# Side-chain changes in an antibody Fv against a DUF721 protein

The target was a bacterial DUF721 domain-containing protein: MTRKREPLKKPVHIADVLKNALTAYRAEGDTELMKVWSLWKGVVGHGIAENTRASAFKGNLLIVHVSSSAWIHHLHFLKQELISKLNDALGKDLVGDIKFKIGPL

The starting binder was an antibody Fv: VH: QVQLVQSGAEVKKPGASVKVSCKASGYTSGPQIIHWVRQAPGQGLEWMGYIVMEIDVTKYHQNFKDRVTMTRDTSISTAYMELSRLRSDDTAVYYCARNGVKDYTGGFMAYWGQGTTVTVSS VL: DIVMSQSPSSLSASVGDRVTITCKSSQSLYDSEYSRNSLAWYQQKPGKSPKLLIYWASSLESGVPDRFSGSGSGTDFTLTISSLQPEDFATYYCQQFYSGITFGQGTKLEIK

Residues are numbered sequentially along each chain. H: and L: mark the binder's heavy and light chains, and unprefixed residues belong to the target. All structures and effects of sequence changes were computed, not measured.

The site was mostly helical. In the starting design, CDR-H1 and CDR-H2 covered a largely nonpolar surface including Trp71, His74, Phe77 and Leu78, while H:Lys59 formed a salt bridge with Glu81. CDR-H3 and CDR-L1 supplied hydrogen bonds to His73, His74 and His76.

## Methionine in place of H:Tyr104

H:Tyr104, in CDR-H3, rested against Ala70 and hydrogen-bonded through its backbone to His74. Methionine here was expected to hurt, so the starting design remained the current lead. The mutant could not be placed reliably on the target. A flexible side chain may have supported the loop less well than an aromatic ring.

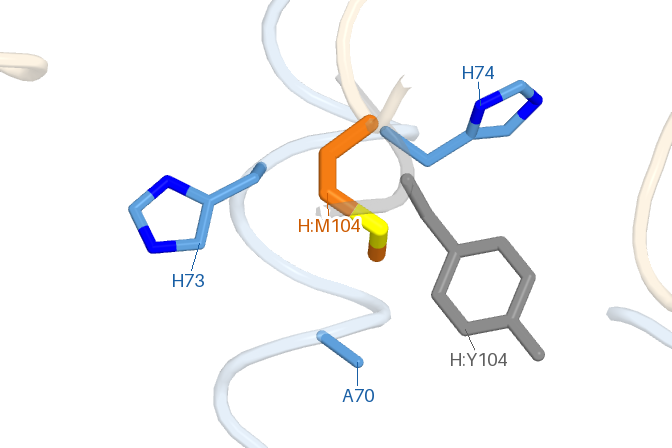
Methionine (orange) in place of H:Tyr104 (gray), with the target's Ala70, His73 and His74 in blue. Only one of the repeated predictions is pictured each time, with dashes for its possible hydrogen bonds; the discussion ignores those that don't recur across predictions.

## Glutamate in place of L:Arg36

This change reversed the charge of a CDR-L1 residue that only grazed His73. It was expected to hurt and was dropped. The binding position became uncertain, but one possible cause was repulsion within a loop already carrying L:Asp31 and L:Glu33.

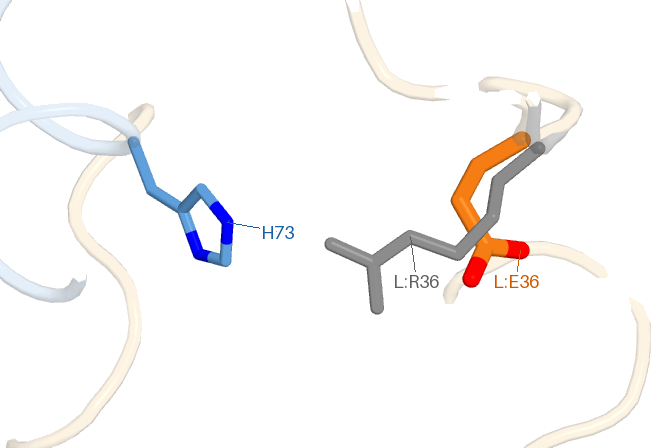
Glutamate in place of L:Arg36, overlaid on the earlier design's pose beside His73.

## Leucine in place of H:Gly30

H:Gly30, in CDR-H1, had no consistent contact with the target. Leucine was expected to help, and this mutant became the current lead. The leucine made no stable contact either, although H:Tyr104 now reached Trp71. The benefit may have been indirect, since replacing glycine restricts a loop's backbone.

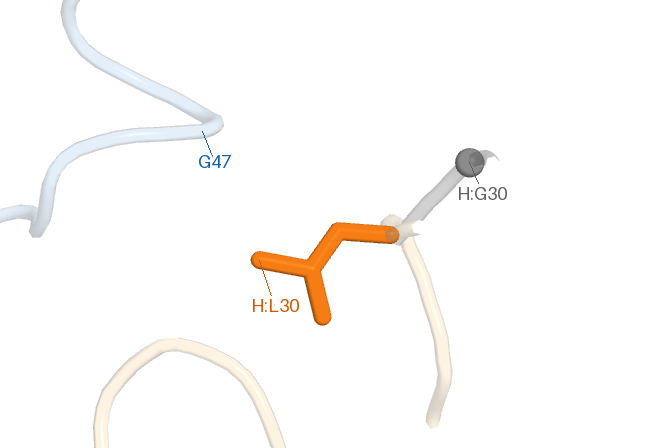
Leucine in place of H:Gly30, shown with Gly47.

## Threonine in place of L:Phe97

In CDR-L3, a bulky ring that merely brushed Phe77 gave way to a small polar side chain. The change was expected to help greatly and was carried forward.

Threonine also only brushed Phe77, but the heavy chain's contacts shifted. H:Leu30 settled against Ala70, Trp71 and His74, while H:Ile33 left His74 and H:Tyr104 left Ala70 and Trp71. Removing bulk perhaps let the Fv seat differently, bringing the leucine into use.

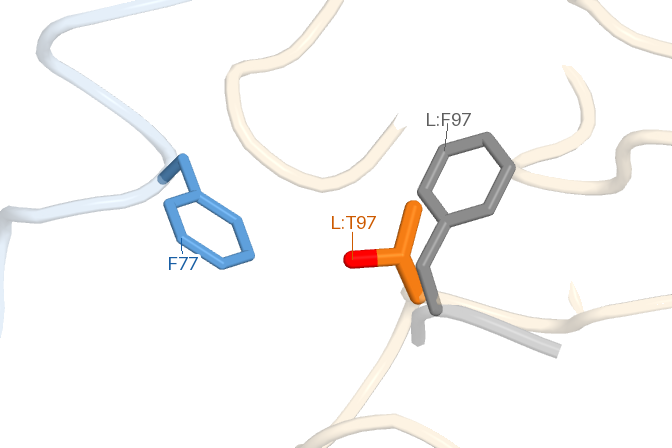
Threonine in place of L:Phe97, beside Phe77.

## Glycine in place of H:Asn99

H:Asn99, in CDR-H3, both lay against His74 and hydrogen-bonded to it. Removing its side chain was expected to help, and glycine joined the current lead.

Glycine had no lasting target contact, and the backbone bond from H:Lys102 to His74 also disappeared. In exchange, H:Asp103 packed against Ala70 and L:Tyr34 bonded to the backbone of Ile72. Extra room or flexibility may have improved the surrounding fit enough to outweigh the lost bonds.

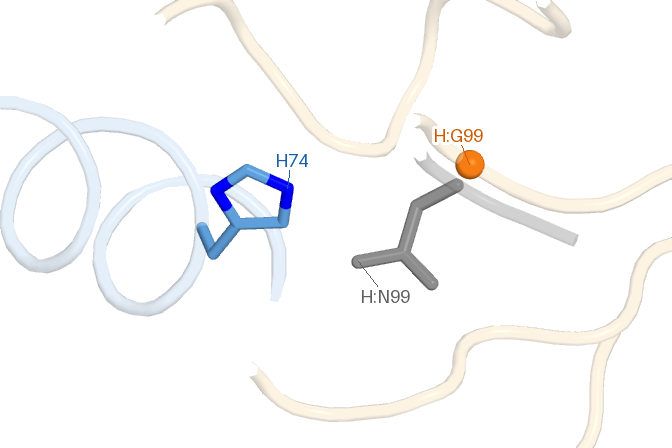
Glycine in place of H:Asn99, shown with His74.

## Glycine in place of H:His35

The ring of H:His35, in CDR-H1, lay against Phe77. Replacing it with glycine was expected to hurt badly, and histidine stayed. The Phe77 contact vanished, H:Asp103 lost its hold on Ala70, and H:Lys59 no longer packed against Glu81. A cavity beside Phe77 probably loosened the wider interface.

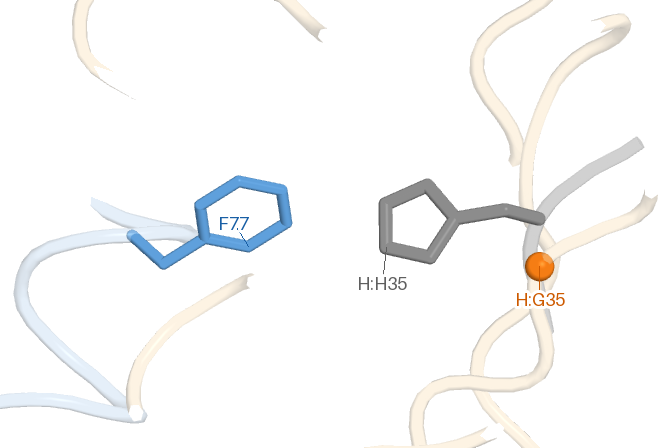
Glycine in place of H:His35, shown with Phe77.

## Histidine in place of L:Asp31

L:Asp31, in CDR-L1, formed a hydrogen bond with His76. The expectation for histidine was that it would hurt, so it was not kept. It made only glancing contact with His76, and L:Tyr34 lost its bond to the Ile72 backbone. A compact carboxylate seemed a better partner for His76 than another imidazole ring.

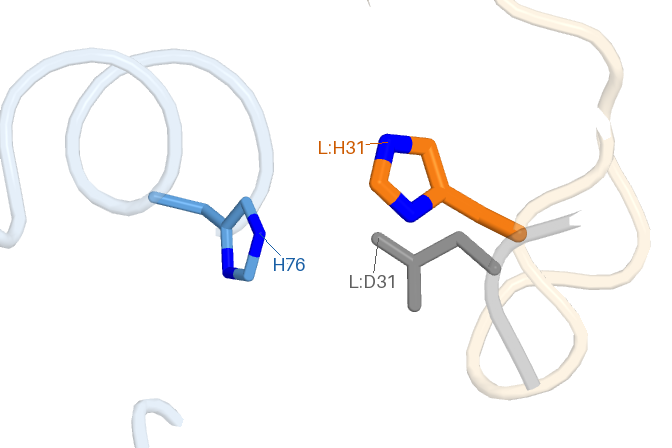
Histidine in place of L:Asp31, beside His76.

## Phenylalanine in place of L:Ile101

L:Ile101, in CDR-L3, sat against Phe77. Phenylalanine, also hydrophobic but larger, was expected to hurt severely and was set aside. No dependable model of the complex emerged. The space beside Phe77 may have suited a branched aliphatic group while being too tight for a rigid ring.

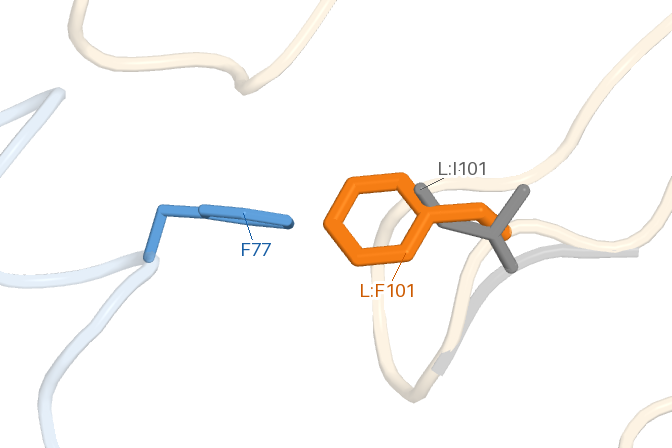
Phenylalanine in place of L:Ile101, overlaid on the earlier design's pose beside Phe77.

## Alanine in place of H:Val52

H:Val52, in CDR-H2, made a nonpolar contact with Leu78. Trimming it to alanine was expected to hurt a great deal, and valine was retained.

Alanine still touched Leu78, and H:Ile55 gained contact with Leu82 and a backbone bond to Lys85. However, H:Lys59 lost its packing against Glu81, H:Asp103 its packing against Ala70, and L:Asp31 its bond to His76. The binder may have shifted to fill the gap at the expense of contacts elsewhere.

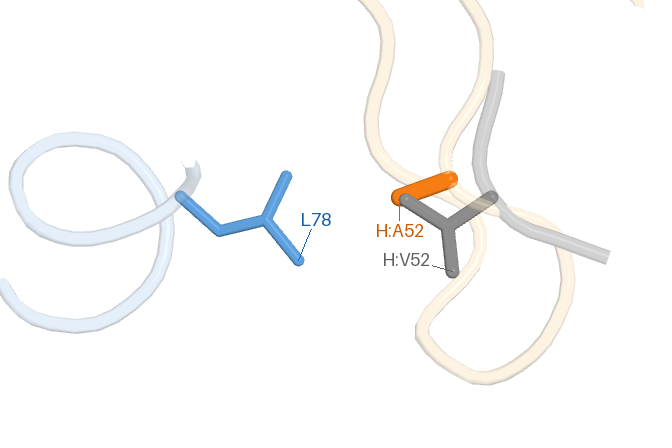
Alanine in place of H:Val52, beside Leu78.

## Arginine in place of H:Gly106

H:Gly106, in CDR-H3, lay just within reach of His73, His74 and Phe77. With arginine there, the change was expected to hurt badly, and the current lead stood. The mutant's placement was too uncertain to assign contacts. A long, charged side chain was probably hard to accommodate so near the middle of the site.

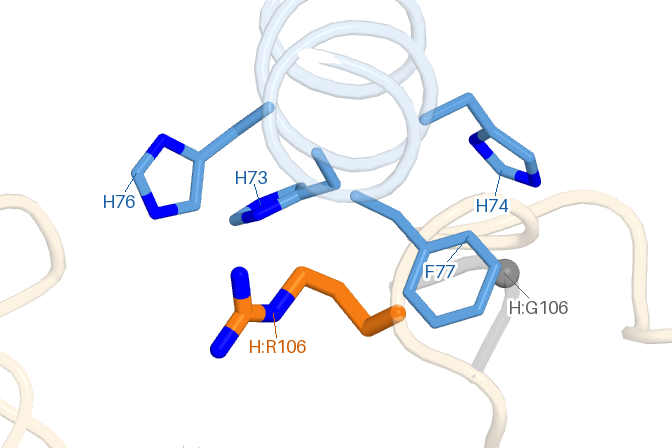
Arginine in place of H:Gly106, overlaid on the earlier design's pose with His73, His74, His76 and Phe77.

## Tryptophan in place of H:Val57

H:Val57, in CDR-H2, rested on Glu81 and Lys85. Enlarging it to tryptophan was expected to hurt, and the change was dropped.

Tryptophan kept both contacts, added Val43, Val44 and Leu82, and hydrogen-bonded to the Val43 backbone. Meanwhile H:Lys59 stopped packing against Glu81, and H:Asp103 let go of Ser69. The large ring may have gained local contact by displacing better-placed groups.

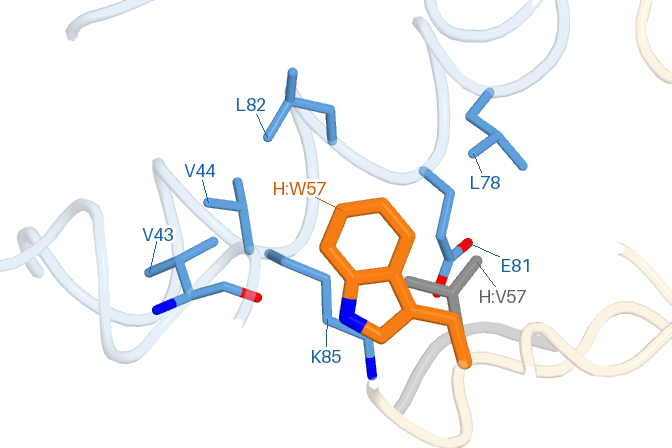
Tryptophan in place of H:Val57, with Val43, Val44, Leu78, Glu81, Leu82 and Lys85.

## Valine in place of H:Ser29

H:Ser29, in CDR-H1, only skimmed Trp71. Valine was expected to hurt severely, so serine remained. The new side chain lightly touched Asn51 and Trp71, while H:Asp103 lost its Ala70 contacts and L:Tyr34 its bond to the Ile72 backbone. The local contacts did not explain so large an effect, though a branched residue may have altered the loop's shape.

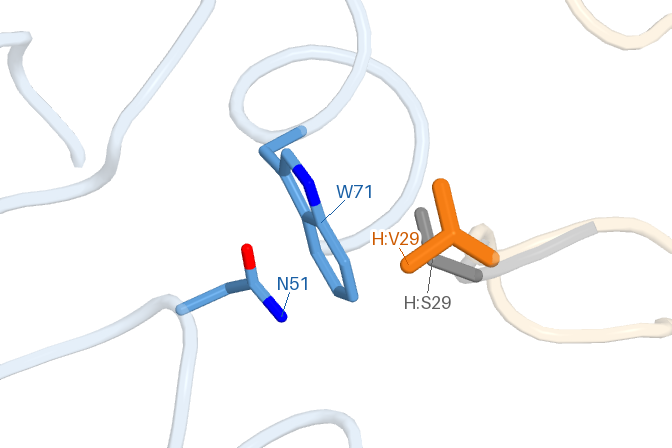
Valine in place of H:Ser29, with Asn51 and Trp71.

## Proline in place of H:Gly106

This mutant put a compact, rigid ring where glycine grazed His73, His74 and Phe77. It was expected neither to help nor to hurt, and glycine was kept.

Proline nestled against His74 and Phe77, and H:Asp56 gained a backbone bond to Lys85. L:Tyr34 left Ile72 and bonded to the His73 backbone instead. Gains and losses apparently balanced, suggesting room here for a small nonpolar residue, though not for arginine.

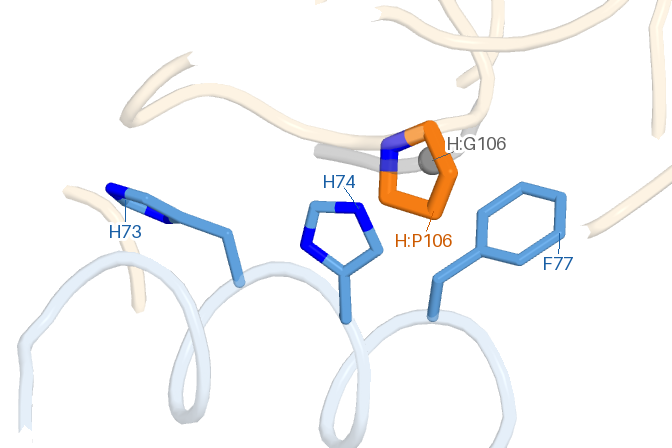
Proline in place of H:Gly106, with His73, His74 and Phe77.

## Phenylalanine in place of H:Tyr104

In the current lead, H:Tyr104 made only marginal contact with His73 and His74. Removing its hydroxyl was expected to make little difference, and tyrosine stayed.

Phenylalanine formed a backbone bond to His74 as H:Gly100 lost one. The packing of H:Lys59 against Glu81 and the bond from L:Tyr34 to Ile72 also went. Together with the methionine mutant, made in an earlier background, this suggested that the ring mattered more than the hydroxyl.

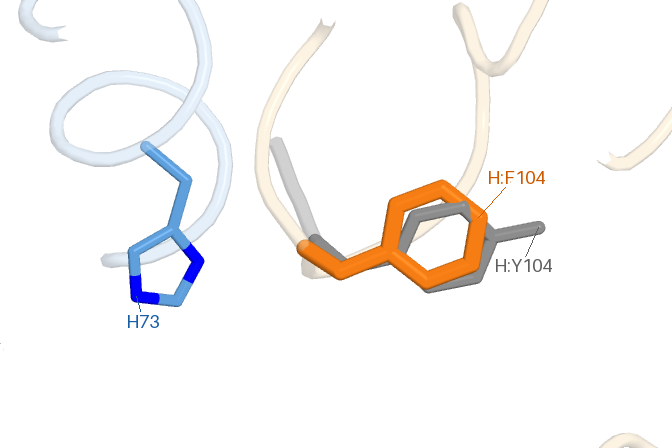
Phenylalanine in place of H:Tyr104, shown with His73.

## Leucine in place of L:Trp56

L:Trp56, in CDR-L2, leaned against His73. The change to leucine was expected to hurt greatly and was not adopted. Leucine had no consistent target contact. L:Arg36 now touched and hydrogen-bonded to His73, but H:Asp103 lost Ser69 and its bond to the Ala70 backbone. The broad indole probably gave His73 support that neither leucine nor the arginine could replace.

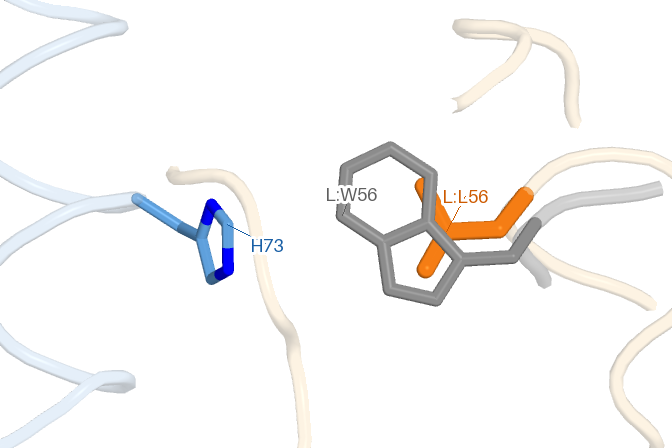
Leucine in place of L:Trp56, shown with His73.

## The resulting design and what the predictions favored

The best design carried leucine in place of H:Gly30, glycine in place of H:Asn99 and threonine in place of L:Phe97: VH: QVQLVQSGAEVKKPGASVKVSCKASGYTSLPQIIHWVRQAPGQGLEWMGYIVMEIDVTKYHQNFKDRVTMTRDTSISTAYMELSRLRSDDTAVYYCARGGVKDYTGGFMAYWGQGTTVTVSS VL: DIVMSQSPSSLSASVGDRVTITCKSSQSLYDSEYSRNSLAWYQQKPGKSPKLLIYWASSLESGVPDRFSGSGSGTDFTLTISSLQPEDFATYYCQQTYSGITFGQGTKLEIK

Together these changes were expected to help greatly relative to the start, although confidence in the modelled interface was only moderate.

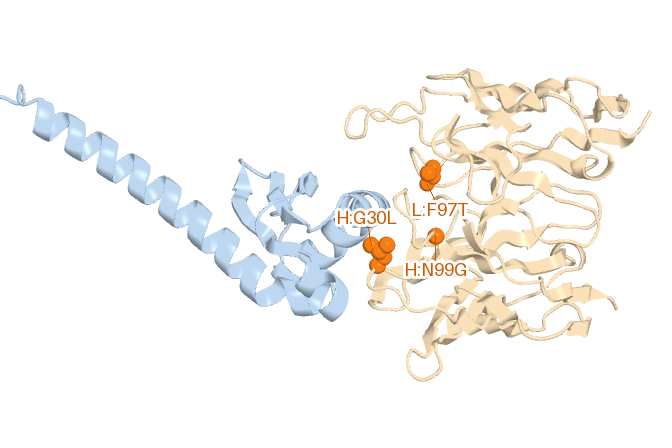
The whole final complex, with the target pale blue, the binder pale orange and the side chains that differ from the start as orange spheres.

The predictions favored closely fitted packing around Phe77 and Leu78, supplied by H:Pro31, H:Ile33, H:His35, H:Tyr50, H:Val52 and L:Ile101. Size appeared to matter in both directions, since shrinking H:His35 or H:Val52 and enlarging L:Ile101 were all strongly disfavored.

Around this core, they favored a broad aromatic side chain, L:Trp56, against His73 and a short hydrogen-bond acceptor, L:Asp31, at His76. H:Asp103 bonded to Ser69, Ala70 and His73, and L:Tyr34 to Ile72 and His76. Salt bridges joined H:Lys59 to Glu81 and L:Glu33 to Lys99. These last four binder residues were never changed, so their importance was inferred from contacts alone.

In the supporting loops, the predictions preferred nonpolar H:Leu30 near Trp71, the small residues H:Gly99 and L:Thr97, and an aromatic ring at H:Tyr104. They argued against a long, charged replacement for H:Gly106, a charge reversal at L:Arg36, valine in place of H:Ser29, and a bulky ring in place of H:Val57, even though that ring touched more of the target.